Redesigning a two-helix minibinder against a phage tail tape measure protein

The target is a tail tape measure protein from a Calditrichota bacterium, possibly only one domain of it; proteins of this family help set the length of phage tails.
Target sequence: MGTGMPDPKTIVDSVADGALEVAEAPARVAKNVADVCSIFASEVQGNMETVKGHLPDDPAVLPDVAVKAVGQTVHAGIGIFEGVGKGIMDTVAGVKNQIRRVTG
Starting binder, a 92-residue minibinder: EEEEEEEEEEEEEEAEEEEEEIIWLIIFLVVLDAIKIVIKVGLHILVASGGPDVSAIQALANLEIAMDDLDIFILRYLREAIRRLRRRRRRR

The two are predicted to dock like this:
């Protein structure tokens, strides 16, 4: 303990916490993707209600909703990809933090 | 004679509007297919991740069912639009 070397308890705790960081990766991915999917589902449902509420009386609603839906769909696809990437990167950051806890 | 020509122009404009509506209905059906793909990808990832967010999984599953109902609604409306266009062409 007076040598600056990490204490064995700190090493064990860091290994355990690092393992927890990795084990939490699927949950991080799921949370990020769920947030994107929840927003997208709400947007799609709103678009469907708009179409149903205006047809057949106002067919001009079709181009407006179609253009909006394309943008929302592209954004959702990108958001899912980014949500997976963020979940992985947050896991890497958590593991790095546990490594630094032992090494420095 | 002038009245007849003007009536023909109005009938052609109405038919063109109906044709445009039919085109956009078809485009919208294609967009719905793209939406279904995104929903399936999202649902697959959520299930594969084993996450506890059951509400998002349920929302996507319910949305797939609602989208099937919307497909039927749009196809029915498309069929009616086509029938209206055929009646315009035959009467005129």

All structures and binding effects described here are computed predictions, not measurements. Every mutation is made in the binder, and each design is compared with the parent sequence, the best one so far.

The site on the target is mostly helical and mostly nonpolar. Alanines, valines and prolines line much of it, Phe40, Met48 and Leu62 add larger surfaces, and Lys31 and Lys52 bring positive charge. The binder covers it with two helices joined by a loop. On helix 1, the binder's Trp24, Leu25 and Phe28 meet the target around Leu62 and Ala66, its Ile35, Val38 and Ile39 gather around Phe40, and its Leu46 rests against Ala30, Val33 and Ala34. On helix 2, the binder's Leu60 touches the target's Cys37, Leu63 lies over Ala41, Val44 and Met48, and Leu70, Phe73 and Tyr77 follow the target from Met48 to Leu55.

1. The first design carries one mutation on helix 1, glutamate 20 to arginine. It is computed to be favorable and becomes the parent sequence. Neither the old side chain nor the new one holds a steady contact with the target, so although the charge is reversed, the contacts do not explain the gain.

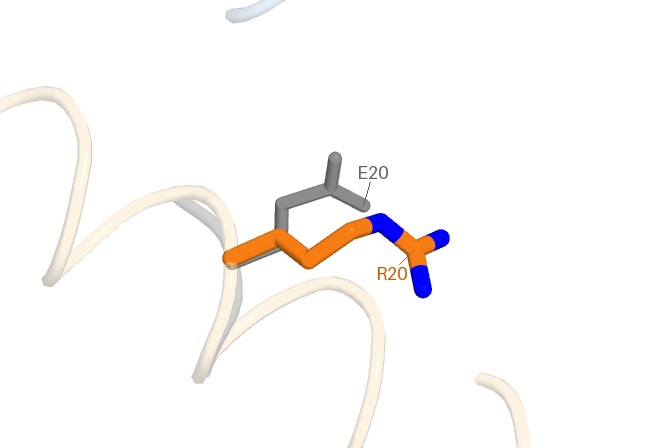
Binder glutamate 20 to arginine, with the old side chain gray and the new one orange; target residues are shown in blue in these close-ups, but none is near enough to be drawn here. In every panel, a dashed line is a polar contact in that particular model; the text follows the consensus of the predictions, so the two can differ.

2. The next mutation is tyrosine 77 to histidine, near the end of helix 2. This change, too, is computed to be favorable, and it is carried forward. Tyr77 rests on the target's Leu55, whereas His77 sits against the neighboring Pro56. Histidine keeps an aromatic ring but is smaller and more polar, which probably suits this edge of the site.

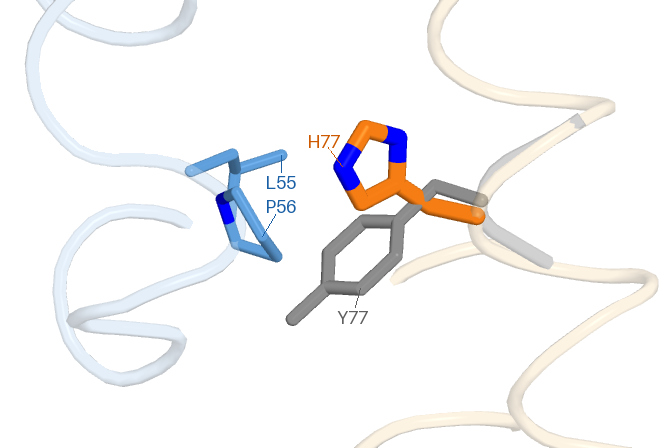
Binder tyrosine 77 to histidine, beside target residues Leu55 and Pro56.

3. Two mutations come together here: leucine 46 to isoleucine on helix 1 and leucine 60 to serine on helix 2. The pair is computed to be unfavorable, and the parent sequence stands. Ile46 keeps the target's Val33 and Ala34 but loses Ala30, while Ser60 no longer holds Cys37. The likely reason is lost nonpolar contact, though the two effects cannot be separated.

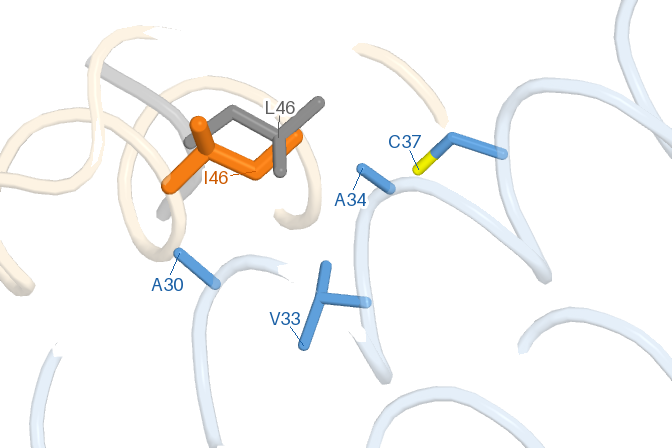
Binder leucine 46 to isoleucine, beside target residues Ala30, Val33, Ala34 and Cys37.

4. This design combines serine 49 to lysine, at the end of helix 1, with alanine 56 to glutamine, at the start of helix 2. Together they are computed to be strongly unfavorable, and they are dropped. In the parent sequence, Ser49 touches the target's Pro26 and Ala30, and Ala56 touches Ala34. With the mutations, the model finds no dependable placement for the binder. Both new side chains are much longer, and they may simply be too big for such close contacts.

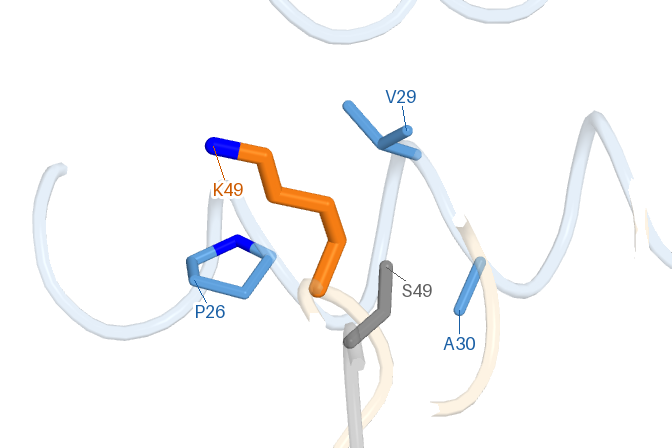
Binder serine 49 to lysine, beside target residues Pro26, Val29 and Ala30.

5. Isoleucine 35 to tryptophan is a single mutation in the middle of helix 1. Its effect is computed to be strongly unfavorable, so the parent sequence is kept. This is surprising from the contacts alone: Trp35 keeps the target's Phe40 and Val44, adds Asn47, Met48 and Ala69, and hydrogen-bonds to Thr73. Yet the binder's Val31 loses Val70 and its Val38 loses Thr73. The bulky ring probably disturbs its neighbors more than its own contacts repay.

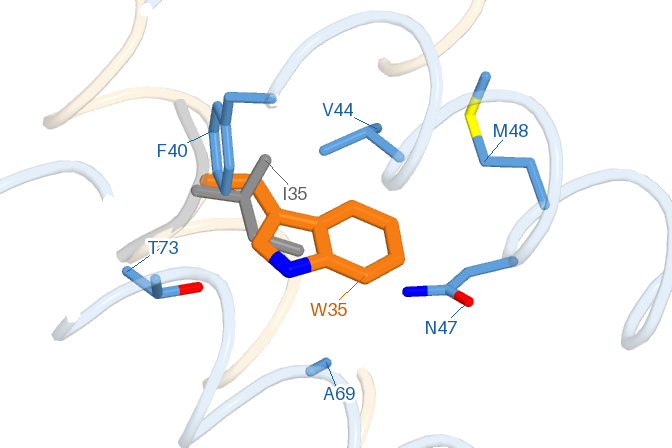
Binder isoleucine 35 to tryptophan, beside target residues Phe40, Val44, Asn47, Met48, Ala69 and Thr73.

6. Both mutations in this design lie on helix 2: leucine 63 to isoleucine and leucine 70 to glycine. The combination is computed to be strongly unfavorable and goes no further. Ile63 keeps the target's Ala41 but gives up Val44 and Met48. Gly70, with no side chain to offer, only grazes Met48 and loses Lys52. The shared theme appears to be lost nonpolar surface, but neither mutation can be blamed alone.

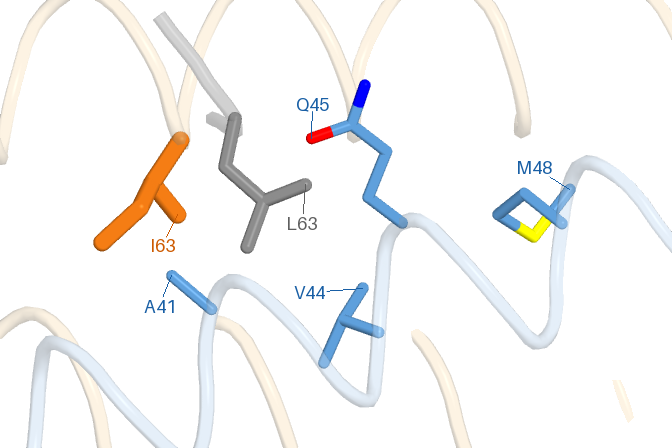
Binder leucine 63 to isoleucine, beside target residues Ala41, Val44, Gln45 and Met48.

7. Three mutations are tried at once: aspartate 53 to leucine in the loop, and leucine 63 to isoleucine and phenylalanine 73 to isoleucine on helix 2. The result is computed to be strongly unfavorable, leaving the parent sequence unchanged. There, Asp53 touches the target's Ala34, Leu63 covers Ala41, Val44 and Met48, and Phe73 lies on Lys52 and Leu55. The triple mutant has no pose reliable enough to interpret, so the share of each mutation is unknown.

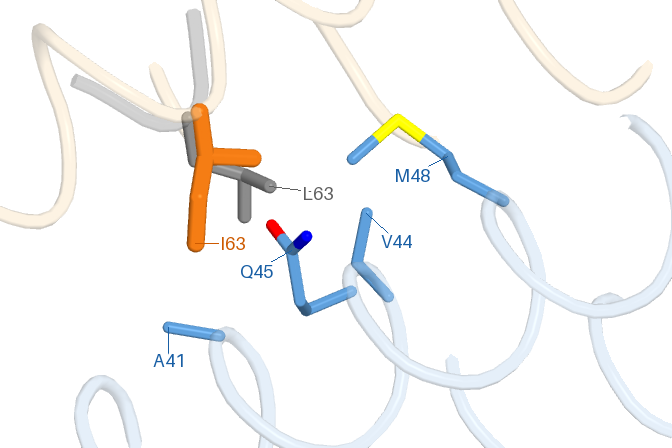
Binder leucine 63 to isoleucine, from the triple mutant, beside target residues Ala41, Val44, Gln45 and Met48.

8. Position 77 is revisited with histidine 77 to arginine. This single mutation is computed to be strongly unfavorable, and His77 stays. The histidine's contact with the target's Pro56 has no trustworthy counterpart in the new model. Arginine is long, charged and without an aromatic ring, which may be why it fails where tyrosine and histidine are both accommodated.

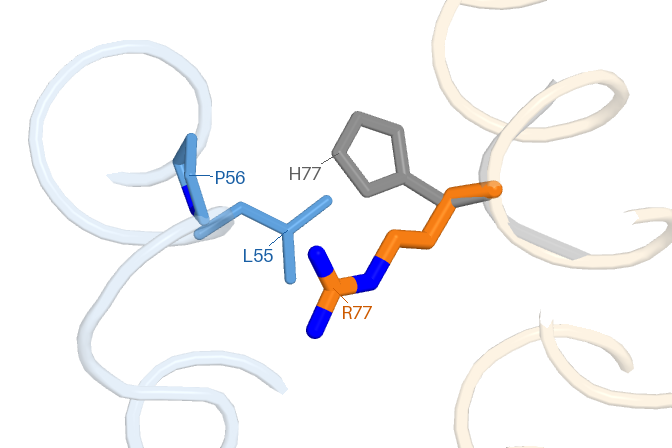
Binder histidine 77 to arginine, beside target residues Leu55 and Pro56.

9. Valine 31 to leucine and glycine 42 to phenylalanine, both on helix 1, are joined by isoleucine 74 to valine on helix 2. As a set they are computed to be strongly unfavorable, and none is kept. Val31 touches the target's Val70, Gly42 lies lightly against Val33, Cys37 and Ile80, and Ile74 brushes Val51 and Leu55. No firm pose replaces these contacts. The large ring at 42 is a plausible culprit, since glycine leaves little space there, but the design does not isolate it.

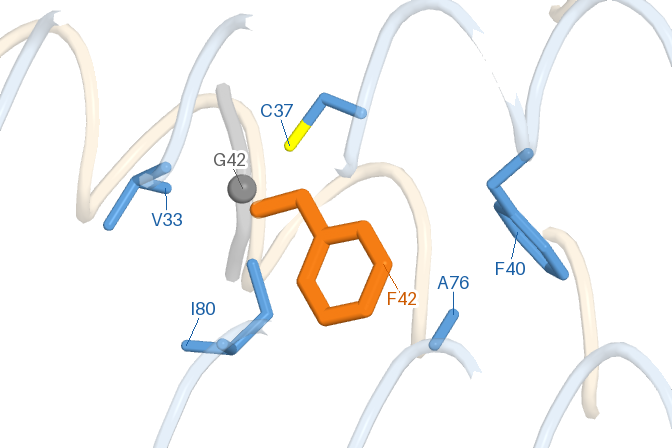
Binder glycine 42 to phenylalanine, beside target residues Val33, Cys37, Phe40, Ala76 and Ile80.

10. Leucine 60 to alanine, on helix 2, is tested by itself. It is computed to be strongly unfavorable, and Leu60 remains. That leucine touches the target's Cys37, and the shortened side chain leaves the model without a settled pose. Alanine is nonpolar but small, so the size of the leucine seems to matter here.

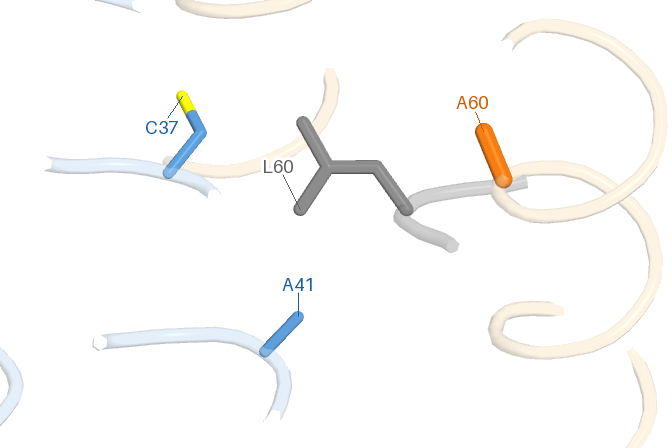
Binder leucine 60 to alanine, beside target residues Cys37 and Ala41.

11. Aspartate 53 to glutamate in the loop is paired with phenylalanine 73 to tyrosine on helix 2. The pair is computed to be favorable and forms the new parent sequence. Asp53 reaches only the target's Ala34; Glu53 also touches Ala30 and Lys31, whose positive charge probably welcomes the longer acid. Tyr73 keeps Lys52 and Leu55, and its side chain hydrogen-bonds to the backbone of Leu55. Which mutation contributes more is not known.

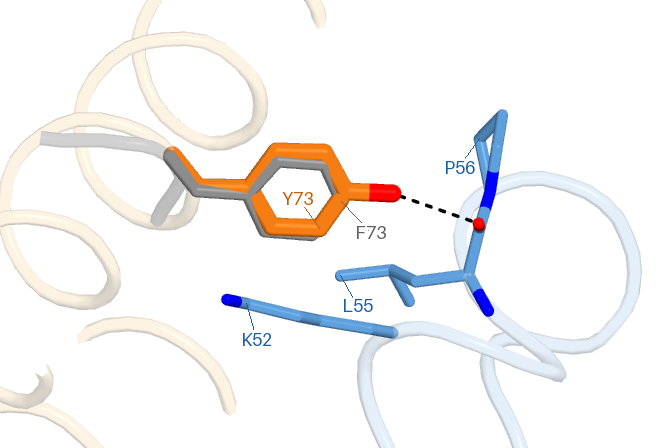
Binder phenylalanine 73 to tyrosine, beside target residues Lys52, Leu55 and Pro56.

12. Glutamate 17 to alanine is a single mutation on helix 1. It is computed to be neutral, so the parent sequence keeps its glutamate. Neither side chain holds a steady contact with the target, which fits the absence of an effect.

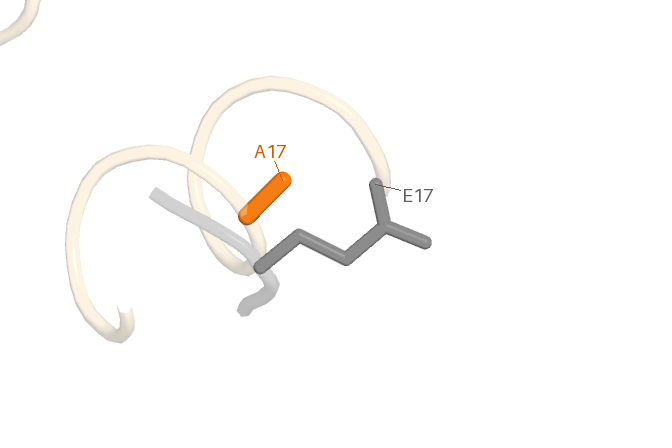
Binder glutamate 17 to alanine, with no target residue near enough to be drawn.

13. Glutamate 17 to alanine returns, now with alanine 59 to isoleucine and leucine 70 to phenylalanine on helix 2. This design is computed to be favorable, and all three mutations are carried forward. Phe70 keeps the target's Met48 and Lys52 and adds Val51, as its larger nonpolar surface would allow. Ile59 only skims Ala41. Since alanine 17 is neutral alone, the gain more likely involves the other two, which are not separated.

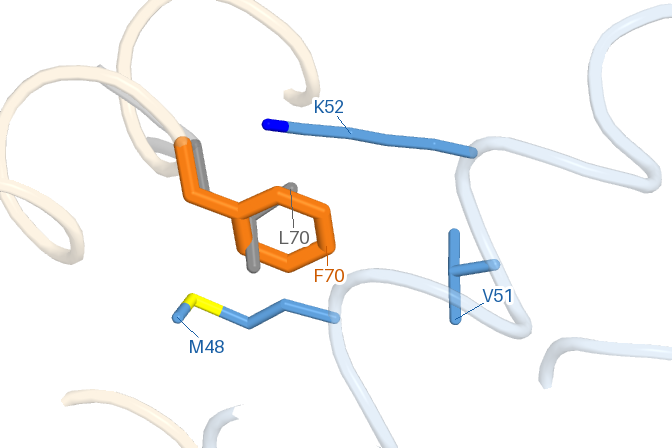
Binder leucine 70 to phenylalanine, beside target residues Met48, Val51 and Lys52.

14. Three mutations on helix 1 follow: isoleucine 35 to tyrosine, valine 41 to threonine and isoleucine 45 to proline. Together they are computed to be unfavorable, and the parent sequence is retained. Tyr35 keeps the target's Phe40 and Val44, gains Ala69 and a hydrogen bond to Asn47, but loses Thr73. Thr41 barely meets Ile80, and Pro45 still touches Val33. Elsewhere, the binder's Val31 and Val38 lose Val70 and Ala76. Proline commonly disrupts helices, which may contribute.

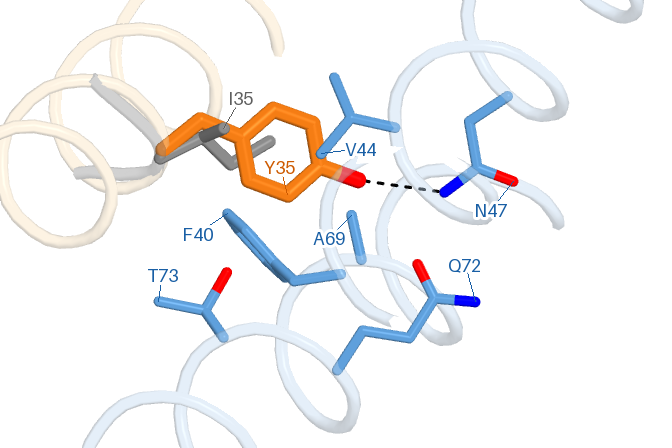
Binder isoleucine 35 to tyrosine, beside target residues Phe40, Val44, Asn47, Ala69, Gln72 and Thr73.

15. Leucine 25 to aspartate on helix 1, glutamate 53 to aspartate in the loop and tyrosine 73 to tryptophan on helix 2 make up this design. It is computed to be strongly unfavorable and is set aside. Asp25 has only a faint contact with the target's Leu62, where a charge is probably unwelcome. Asp53 loses Ala30, Lys31 and Ala34, while Trp73 keeps Lys52 and Leu55. The damage cannot be divided among the three.

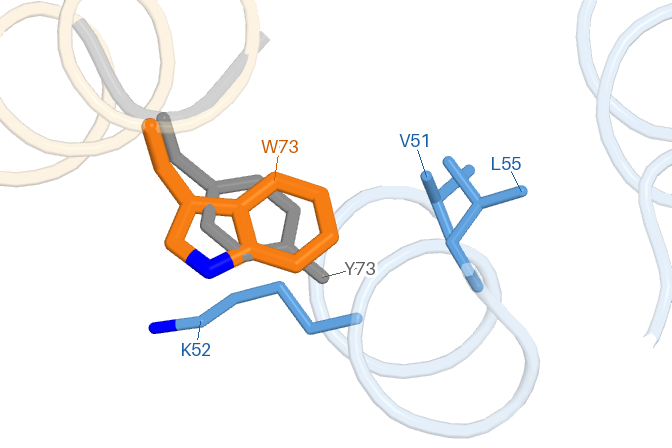
Binder tyrosine 73 to tryptophan, beside target residues Val51, Lys52 and Leu55.

16. The last design changes glutamate 21 to isoleucine and phenylalanine 28 to leucine on helix 1, and alanine 66 to lysine on helix 2. The trio is computed to be favorable and is adopted. Ile21 keeps the contact with the target's Pro59, now through a nonpolar side chain. Leu28 has a looser hold on Val51, Leu62 and Ala66 than Phe28 had, and Lys66 only grazes Gln45 and Met48. The binder's Val31 gains Ala69. These contacts do not clearly account for the improvement.

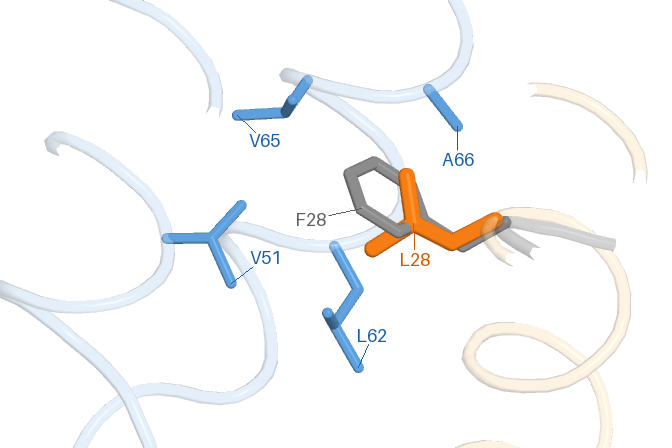
Binder phenylalanine 28 to leucine, beside target residues Val51, Leu62, Val65 and Ala66.

The best design overall is this last one. It differs from the starting binder at ten positions, is computed to be strongly favorable relative to it, and has a confidently modelled interface.
Final binder sequence: EEEEEEEEEEEEEEAEAEERIIIWLIILLVVLDAIKIVIKVGLHILVASGGPEVSAIQILANLEIKMDDFDIYILRHLREAIRRLRRRRRRR

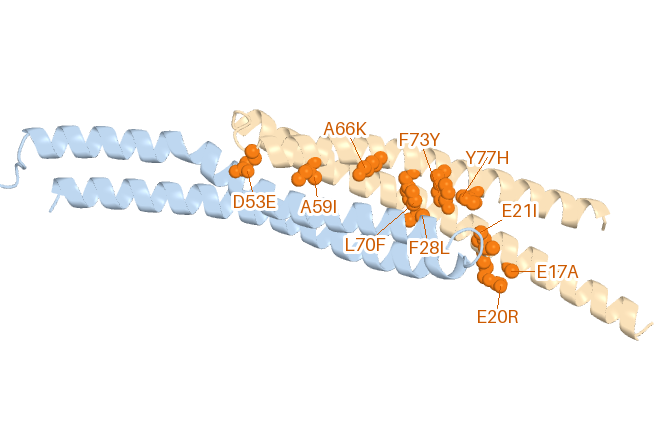
The whole final complex, with the target pale blue, the binder pale orange, and the side chains that differ from the starting binder shown as orange spheres.

For this target, the predictions favor a continuous nonpolar face along both binder helices. On helix 1, Trp24 and Leu25 cover the target's Leu62 region, Ile35, Val38 and Ile39 surround Phe40, and Leu46 fills the space by Ala30, Val33 and Ala34. Position 35 appears to want a medium-sized aliphatic side chain: tryptophan alone is unfavorable despite extra contacts, and tyrosine appears only in an unfavorable combination. On helix 2, leucine 60 has the clearest support, since alanine alone is strongly unfavorable and serine fails in a pair. Leucine at 63 is also favored, though isoleucine was tried only alongside other mutations. Position 70 seems to reward a large nonpolar side chain, with phenylalanine in a favorable design and glycine in an unfavorable one.

Polar groups are best placed at the edges. Glutamate 53 can lie near the target's Lys31, an aromatic residue at 73 can cover Lys52, and histidine suits 77, where arginine does not. Small residues at 49 and 56 are the safer choice where the helices approach the target's Pro26, Ala30 and Ala34. The predictions advise against shortening leucine 60, enlarging position 35 or putting arginine at 77. More tentatively, because the evidence comes from combined mutations, they also caution against a charge at 25, bulk at 42 and long side chains at 49 and 56.